The target is a DOMON-like domain-containing protein from unclassified Gammaproteobacteria.

Target sequence: MQIASLQPHPDTPCSAVKAIQVLLRFRPDGALLLDYRIEGDMVALRIPDPVPPARVDGLWQHTCLEAFVMAGEGPGYREFNLSPSGAWQAYDFRGYRDGGEPAAIALSPSLCGRSPQACSLAVALSPLPPGPVLRLGLSAVIEETNGRLSYWALRHPSGRPDFHYTGAFALTLEQLA

Starting binder sequence: GEEDVVISEELQEFMDDFAEMFFDYVDEHGPDGIDTEDPEYQKLSKIYQFLRERVGDDFEFFLRRYRRRRRRRRRRR

The predicted pose of the binder on its target:
């Protein structure tokens, strides 16, 4: 089990958010469990209202939690978009921004508690690509009430926010049996 | 304000896994041998703080109950 903290991109500061942390572990069935917690002044943020669970494109245009999963050295990867509303999407890429076709999977994100100080969401990512090693990117888009976006990630390897760079996939995970 | 805390299946799995890791660590190092500079201790402490914030005051109660159950399931003398 690990805990990771996301950092805001230097060009998109957001004082309303104190921390974004992600708890992660493998389940015995091989799924990757994630629990995201956004801590801060939730009144200053636009957090999407709950909707019936569904696949929705364009979730990154609003507050959205994200994961990128790549097998070994890639170059292919899967992007997961998880709205606090319970809407989600997943896309398959053959390489850096090459493809983006909807992945043939089903997810059931768990809607989590909201308070003036925090917003949380849990999910089990499955199926994962086979192989002994995964590289994981974790990120978030945070929308403030004025429509301003901030971009949060494990690492920001470029001068512009770009979650798809493999240098942003800063966690290496061992998939054991 | 009060948090609307939902204990999802996933969050409960994190709590259970943490409790097992934590009590294994305490059993191995004991009250006399815990070094707060140990990287494993520091990792467990960060996870503890996350789960305590996520779950609230009931997390301490959960850990006490987990410890009792864990002790009962041990069959060694």
């Amino acid at each position: 089990m690990q805990i990771a903290s996301l950092q805001p991109h230097p060009d998109t500061p957001c004082s309303a958010v104190k921390a974004i942390q992600v708890l992660l572990r493998f389940r015995p069935d091989g799924a990757l469990l994630l629990d995201y917690r956004i801590e801060g002044d939730m009144v200053a943020l636009r957090i999407p209202d709950p909707v019936p669970p569904a696949r929705v494109d364009g979730l990154w245009q609003h507050t959205c939690l994200e994961a990128f999963v790549m097998a070994g050295e890639g170059p292919g990867y899967r992007e997961f978009n998880l709205s606090p509303s319970g809407a989600w999407q997943a896309y398959d890429f053959r390489g850096y921004r090459d493809g983006g076709e909807p992945a043939a999977i089903a997810l059931s994100p768990s809607l989590c508690g909201r308070s003036p100080q925090a917003c949380s969401l849990a999910v089990a990512l499955s199926p994962l690509p086979p192989g002994p090693v995964l590289r994981l990117g974790l990120s978030a888009v945070i929308e403030e009430t004025n429509g301003r976006l901030s971009y949060w990630a494990l690492r920001h390897p470029s001068g512009r926010p770009d979650f798809h760079y493999t240098g942003a996939f800063a966690l290496t995970l061992e998939q054991l049996a | 304000g009060e948090e609307d805390v939902v204990i999802s299946e996933e969050l409960q799995e994190f709590m259970d896994d943490f409790a097992e890791m934590f009590f294994d660590y305490v059993d191995e190092h004991g009250p006399d041998g815990i070094d707060t500079e140990d990287p494993e201790y520091q990792k467990l402490s960060k996870i503890y703080q996350f789960l305590r914030e996520r779950v609230g005051d009931d997390f301490e109660f959960f850990l006490r109950r987990y410890r009792r159950r864990r002790r009962r399931r041990r069959r060694r003398r």

All structures and binding outcomes described here were predicted by computer, not measured.

The first mutant carried F14L. In the starting binder, which served as the reference, F14 on helix 1 lay against target residues M1, L23, L24, R25, L33, L34 and D35. According to the prediction, the change made the binder no better or worse at holding the target, and it was not kept. Leucine reached only the target's L23 and L33, suggesting that the ring's wider coverage was dispensable.

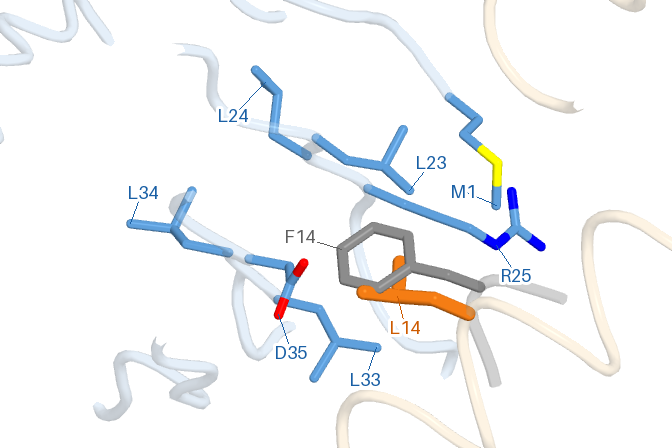
F14L beside target M1, L23, L24, R25, L33, L34 and D35, with the old side chain gray, the new one orange and target residues blue. Dashes in these pictures mark polar contacts in a single prediction; only those that persist from model to model count as bonds in the text.

M21E replaced a helix 1 methionine that rested on the target's M1. With this change, the binder was expected to bind about as tightly, so the reference stood. Glutamate only grazed M1, and the methionine contact had probably contributed little.

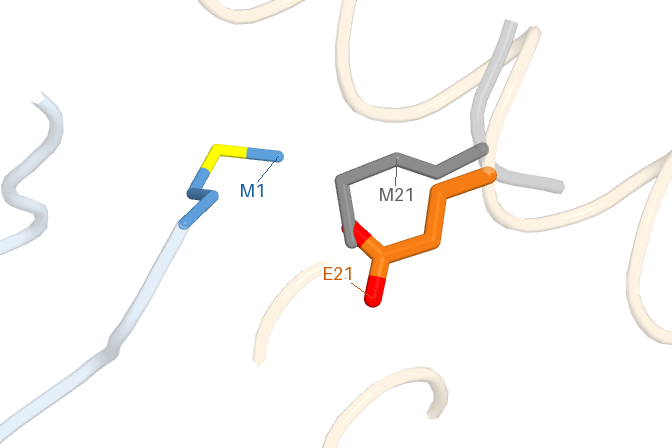
M21E beside target M1.

E3W, L51V and E53W came together. The binder's loop residue E3 had no lasting contact, while on helix 2, L51 touched target L23 and E53 formed a salt bridge with target R37. The model showed much looser binding, and the mutant was dropped. W3 brushed target R114, V51 scarcely reached L23, and W53 lay on target R37, A118 and S120. Weaker hydrophobic packing or the lost charge pair may have been responsible.

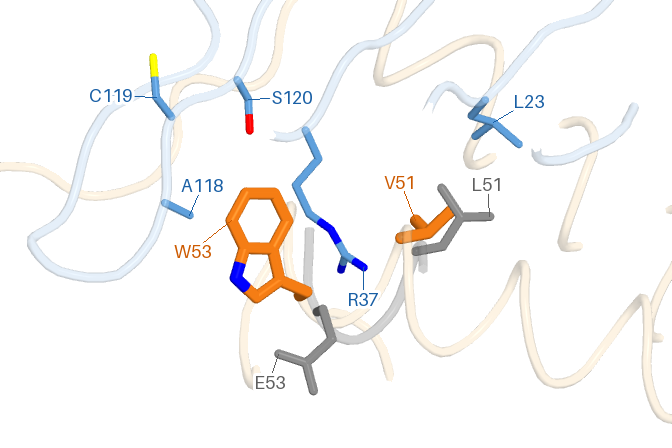
E53W and L51V with target L23, R37, A118, C119 and S120.

D17G removed a helix 1 side chain that touched target M1 and formed a salt bridge with target R25. The prediction made this binder better at holding the target, and it became the reference. Glycine hardly touched either residue, and the binder's E13 also lost its bridge to R25. The contacts did not explain the gain, especially as glycine usually destabilizes a helix.

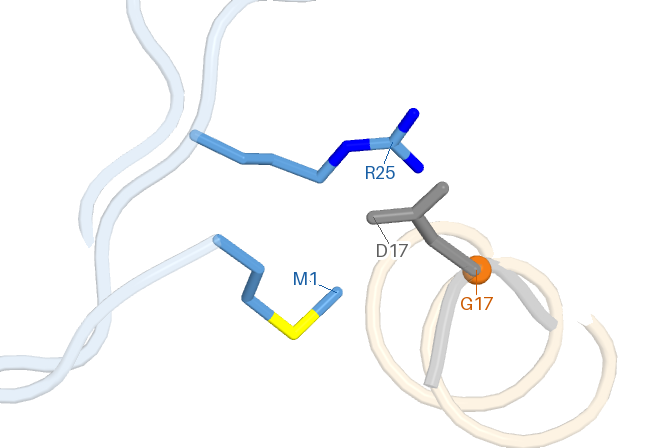
D17G beside target M1 and R25.

The next mutant combined D4E, V6T and F14D. In the binder's loop, D4 grazed target G113 and R114 and V6 touched target L111, while F14 covered the patch around target L23 and L33. Binding was expected to be about as tight, and the reference was retained. Both loop positions lost contact. D14 touched L23 and paired with target R25, but sat near the like charge of target D35. The new salt bridge may have offset lost packing.

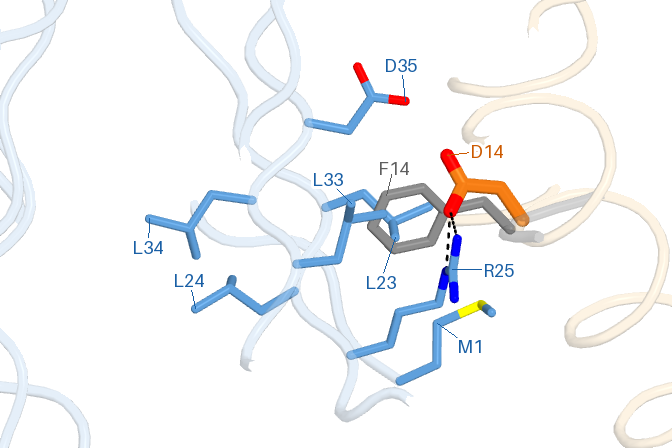
F14D with target M1, L23, L24, R25, L33, L34 and D35.

E10P, L11F and K46M altered lightly engaged binder residues. E10 skimmed target R27, L33 and A122 to A124, L11 skimmed target D35, and K46 skimmed target I3. Modelled binding loosened greatly, and the changes were discarded. P10 remained marginal, while F11 settled on D35 and M46 on I3. A nonpolar ring against a carboxylate could have been costly, but no change was isolated.

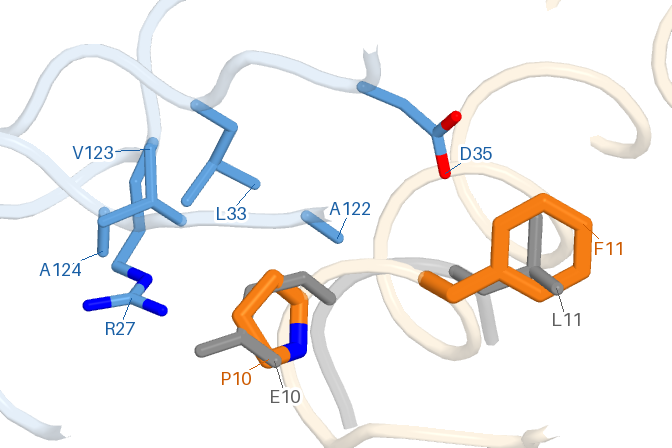
E10P and L11F with target R27, L33, D35, A122, V123 and A124.

F14L and M21E were then combined with R52K. The binder's F14 covered the patch around target L23, M21 touched target M1, and R52 had no stable partner. According to the prediction, this mutant held the target better, and it became the reference. L14 touched target M1, L23, L33 and D35, and K52 stayed free. E21 now hydrogen-bonded to the M1 backbone and formed a salt bridge with target R25. F14L and M21E had each been neutral while the binder still had D17, so its removal may have freed R25 for E21, although the credit could not be apportioned.

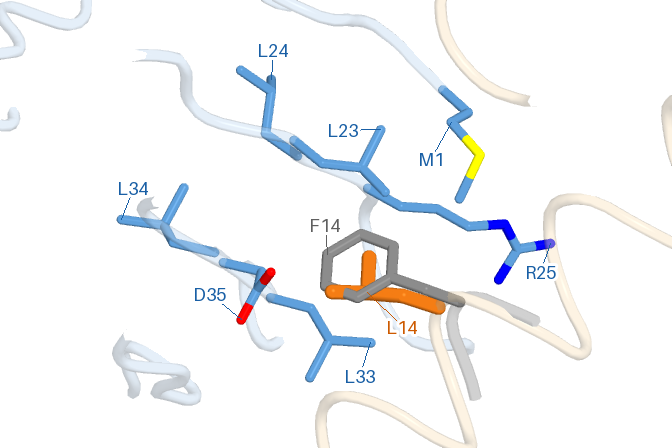
F14L with target M1, L23, L24, R25, L33, L34 and D35.

L14P replaced the leucine lying on target M1, L23, L33 and D35. With proline there, the binder was expected to bind far less tightly, and leucine stayed. P14 touched only target R25 and L33, and the binder's E10 lost its packing. Since even aspartate had been tolerated at position 14, the likely fault lay in the backbone: proline lacks the amide hydrogen needed within a helix.

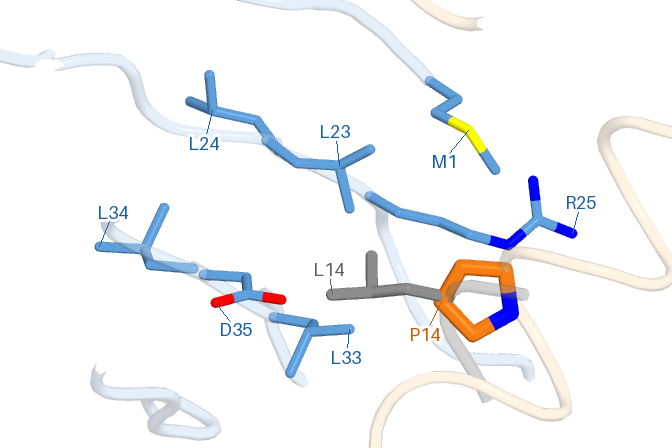
L14P with target M1, L23, L24, R25, L33, L34 and D35.

L11Y, F50W and R54L followed. The binder's L11 grazed target D35 and A122, F50 lay across target I3, Q21, L23, D35 and R37, and R54 touched target S120 and formed a salt bridge with D35. The model showed much looser binding, leaving the reference in place. Y11 and W50 both hydrogen-bonded to D35, but L54 touched only target C112, and the binder's L51 left L23. Neutral hydrogen bonds may have been poor substitutes for the charge pair, or the larger rings may have crowded the site.

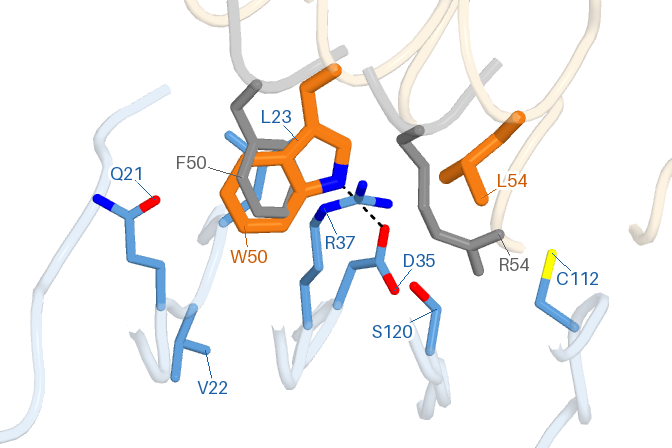
F50W and R54L with target Q21, V22, L23, D35, R37, C112 and S120.

Another mutant carried E3W, S8Y and E10V. The binder's E3 brushed target R114, S8 and E10 hydrogen-bonded to target S110, and E10 also touched target L33, V123 and A124. The prediction left the binder no better or worse at holding the target, and nothing was kept. W3 found target P53 and L111, Y8 had no lasting partner, and V10 lay on target L33, A122 and V123. The bonds to S110 thus seemed replaceable.

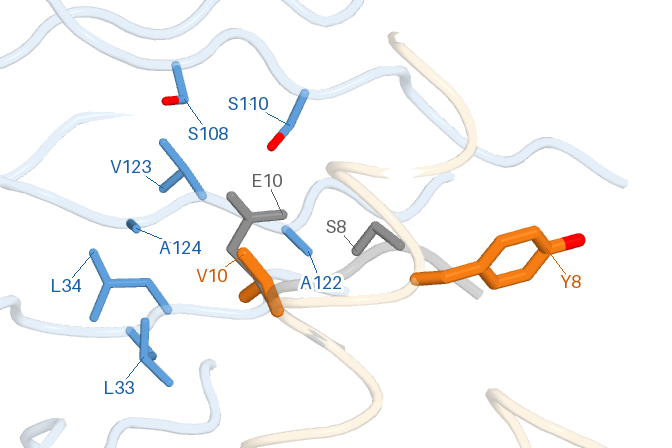
E10V and S8Y with target L33, L34, S108, S110, A122, V123 and A124.

L11M, F50Y and E53D were tried together. The binder's L11 grazed target D35 and A122, F50 spanned the patch from target I3 to R37, and E53 now sat near the like charge of target E39. The mutant was expected to bind about as tightly and was set aside. M11 touched D35, and D53 only brushed R37. Y50 kept the phenylalanine's contacts and hydrogen-bonded to the backbone and side chain of D35. Its hydroxyl apparently fitted, with no evident net benefit.

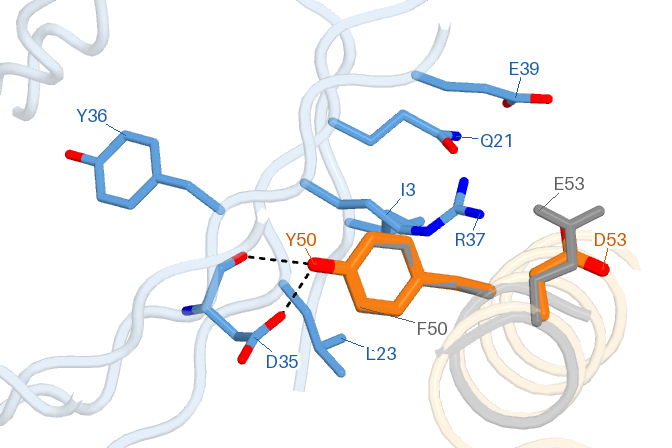
F50Y and E53D with target I3, Q21, L23, D35, Y36, R37 and E39.

L11Q, K46Y and F50W changed the binder's light contacts from L11 to target D35 and A122 and from K46 to target I3, along with the broad footprint of F50. Modelled binding became far looser, and the reference remained. Yet Q11 reached target C112, Y46 touched I3 and hydrogen-bonded to target Q21, and W50 added target V22 and a hydrogen bond to D35. These contacts did not account for the loss. Both mutants containing W50 had fared badly, casting suspicion on its bulk without isolating it.

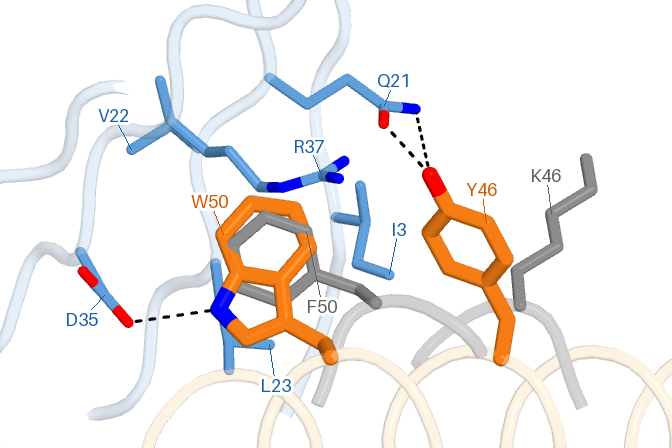
F50W and K46Y with target I3, Q21, V22, L23, D35 and R37.

L14S, L51I and R54L came next. The binder's L14 and L51 both touched target L23, and R54 paired with target D35. According to the prediction, the mutant was much worse at holding the target, so it was dropped. I51 preserved its contact, but S14 offered only a hydrogen bond to D35, and L54 shifted to target R37. Losing both hydrophobic cover and the salt bridge was a plausible cause.

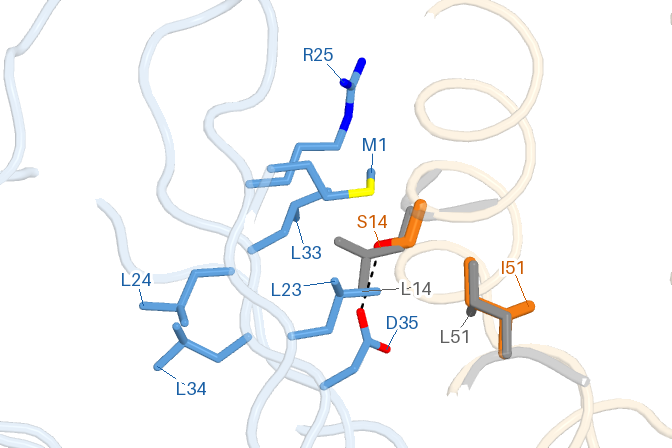
L14S and L51I with target M1, L23, L24, R25, L33, L34 and D35.

S8T and E10F were combined with G17D. The binder's S8 and E10 hydrogen-bonded to target S110, while G17 lay just within reach of target M1 and R25. This binder was expected to bind far less tightly and was not adopted. T8 and F10 touched S110 without those bonds, F10 also covered target L33 and A122 to A124, and D17 regained its bridge to R25. The result agreed with the earlier gain from removing D17, though the other changes could also have contributed.

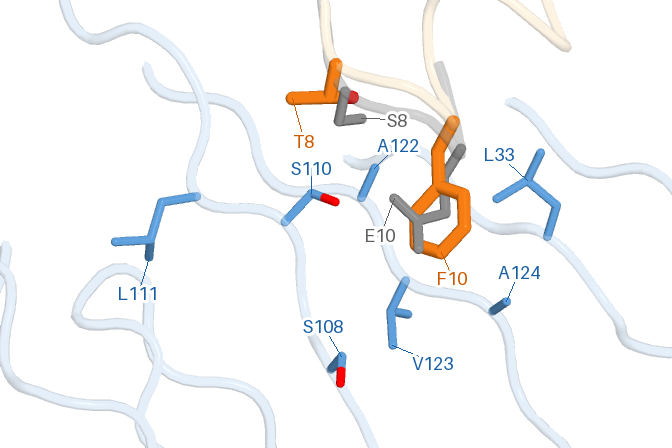
E10F and S8T with target L33, S108, S110, L111, A122, V123 and A124.

D4N neutralized a binder loop residue that had no persistent contact. The model showed steady binding, and aspartate was retained. N4 also stayed clear of the target, so charge there probably mattered little.

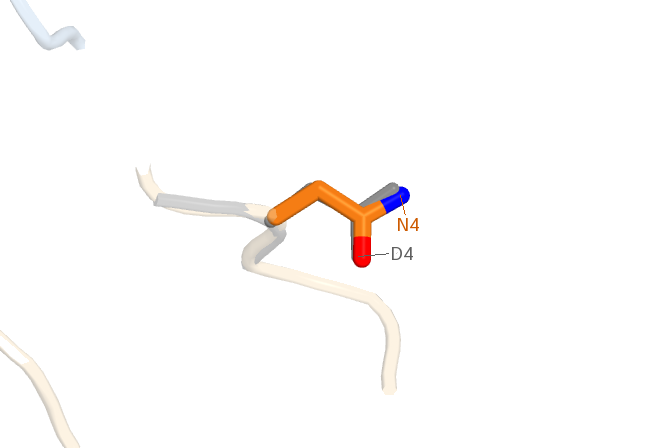
D4N, with no target residue close enough to be drawn.

E10P, E13D and K46E formed another mutant. The binder's E10 touched target L33, V123 and A124 and hydrogen-bonded to target S110, E13 touched L33 and paired with target R27, and K46 grazed target I3. The prediction made the binder better at holding the target, and it became the reference. P10 rested on target A122 and V123, the shorter D13 kept the salt bridge while lying against R27 and L33, and E46 touched I3. Proline is more easily accommodated at the start of a helix, which may explain its tolerance here. E10P had also appeared in a much poorer mutant, however, and no single change could be credited.

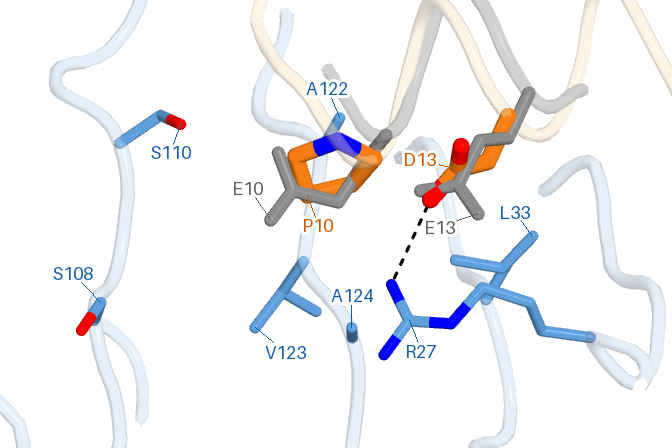
E10P and E13D with target R27, L33, S108, S110, A122, V123 and A124.

P10W, L14K and R54N replaced the binder's proline on target A122 and V123, its leucine on target L23 and L33, and its arginine paired with target D35. Binding was expected to be far weaker, and the reference held. The model could not place this binder reliably, so no new contacts could be read. A lysine near target R25, a lost salt bridge and added bulk were all possible causes.

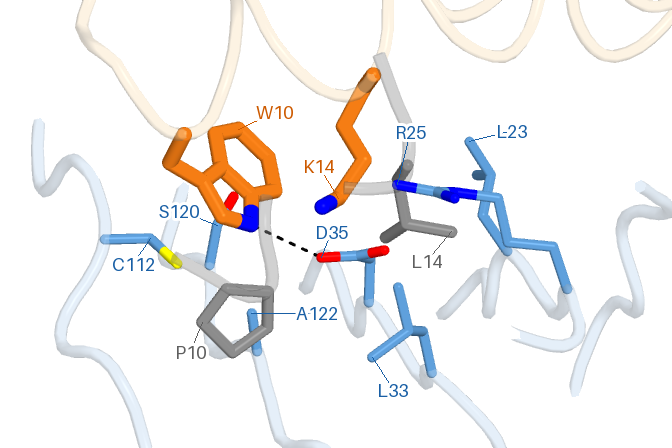
L14K and P10W with target L23, R25, L33, D35, C112, S120 and A122.

D13Q removed the charge from the binder residue that paired with target R27 and touched target L33. Modelled binding stayed about level, and D13 was kept. Glutamine touched both residues and hydrogen-bonded to R27, suggesting that a neutral polar partner sufficed.

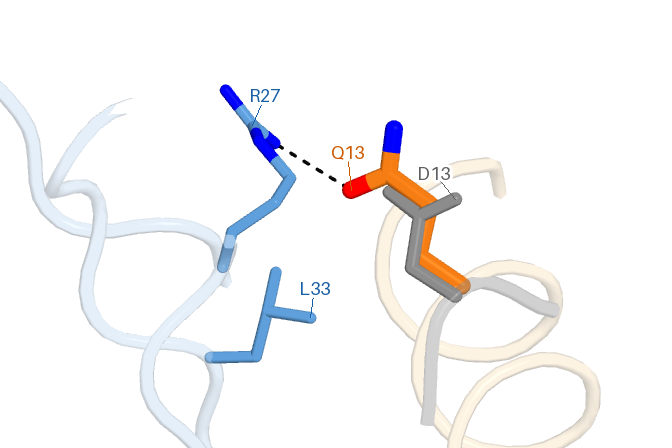
D13Q beside target R27 and L33.

The best design therefore carried E10P, E13D, F14L, D17G, M21E, K46E and R52K. It was predicted to bind far better than the starting binder, with a confidently modelled interface.

Final binder sequence: GEEDVVISEPLQDLMDGFAEEFFDYVDEHGPDGIDTEDPEYQKLSEIYQFLKERVGDDFEFFLRRYRRRRRRRRRRR

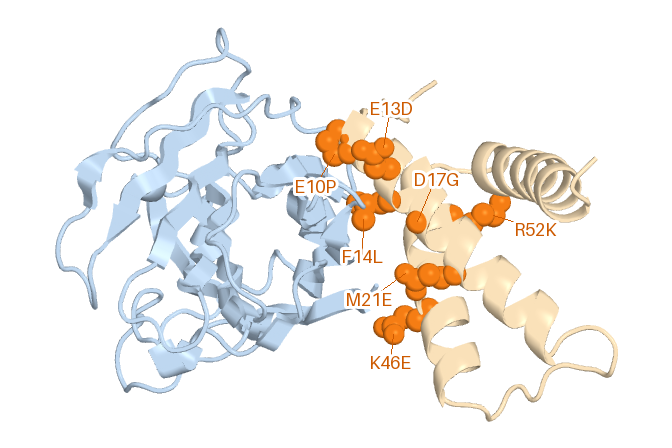
The final complex, with the target pale blue, the binder pale orange and side chains that differ from the start shown as orange spheres.

The predictions favored a binder that covered the target's M1, I3, L23 and L33 with nonpolar side chains, supplied by L14 and F18 on helix 1 and I47, F50 and L51 on helix 2. Position 14 also accepted phenylalanine and, in one combination, aspartate, while position 50 accepted tyrosine. Around this core, the favored design matched the target's charges: D13 with target R27, E21 with target R25, E53 with target R37, and R54 with target D35. Glutamine served about as well at position 13, whereas every mutant lacking R54 fared much worse, though always with other changes present. Glycine was preferred to aspartate at 17, and proline or valine fitted at 10.

The clearest thing to avoid was proline at 14. Tryptophan at 50, aromatic residues at 10 or 11, and serine or lysine at 14 appeared only in poorly predicted combinations and remained suspects. Added contacts alone were no guide to better predicted binding.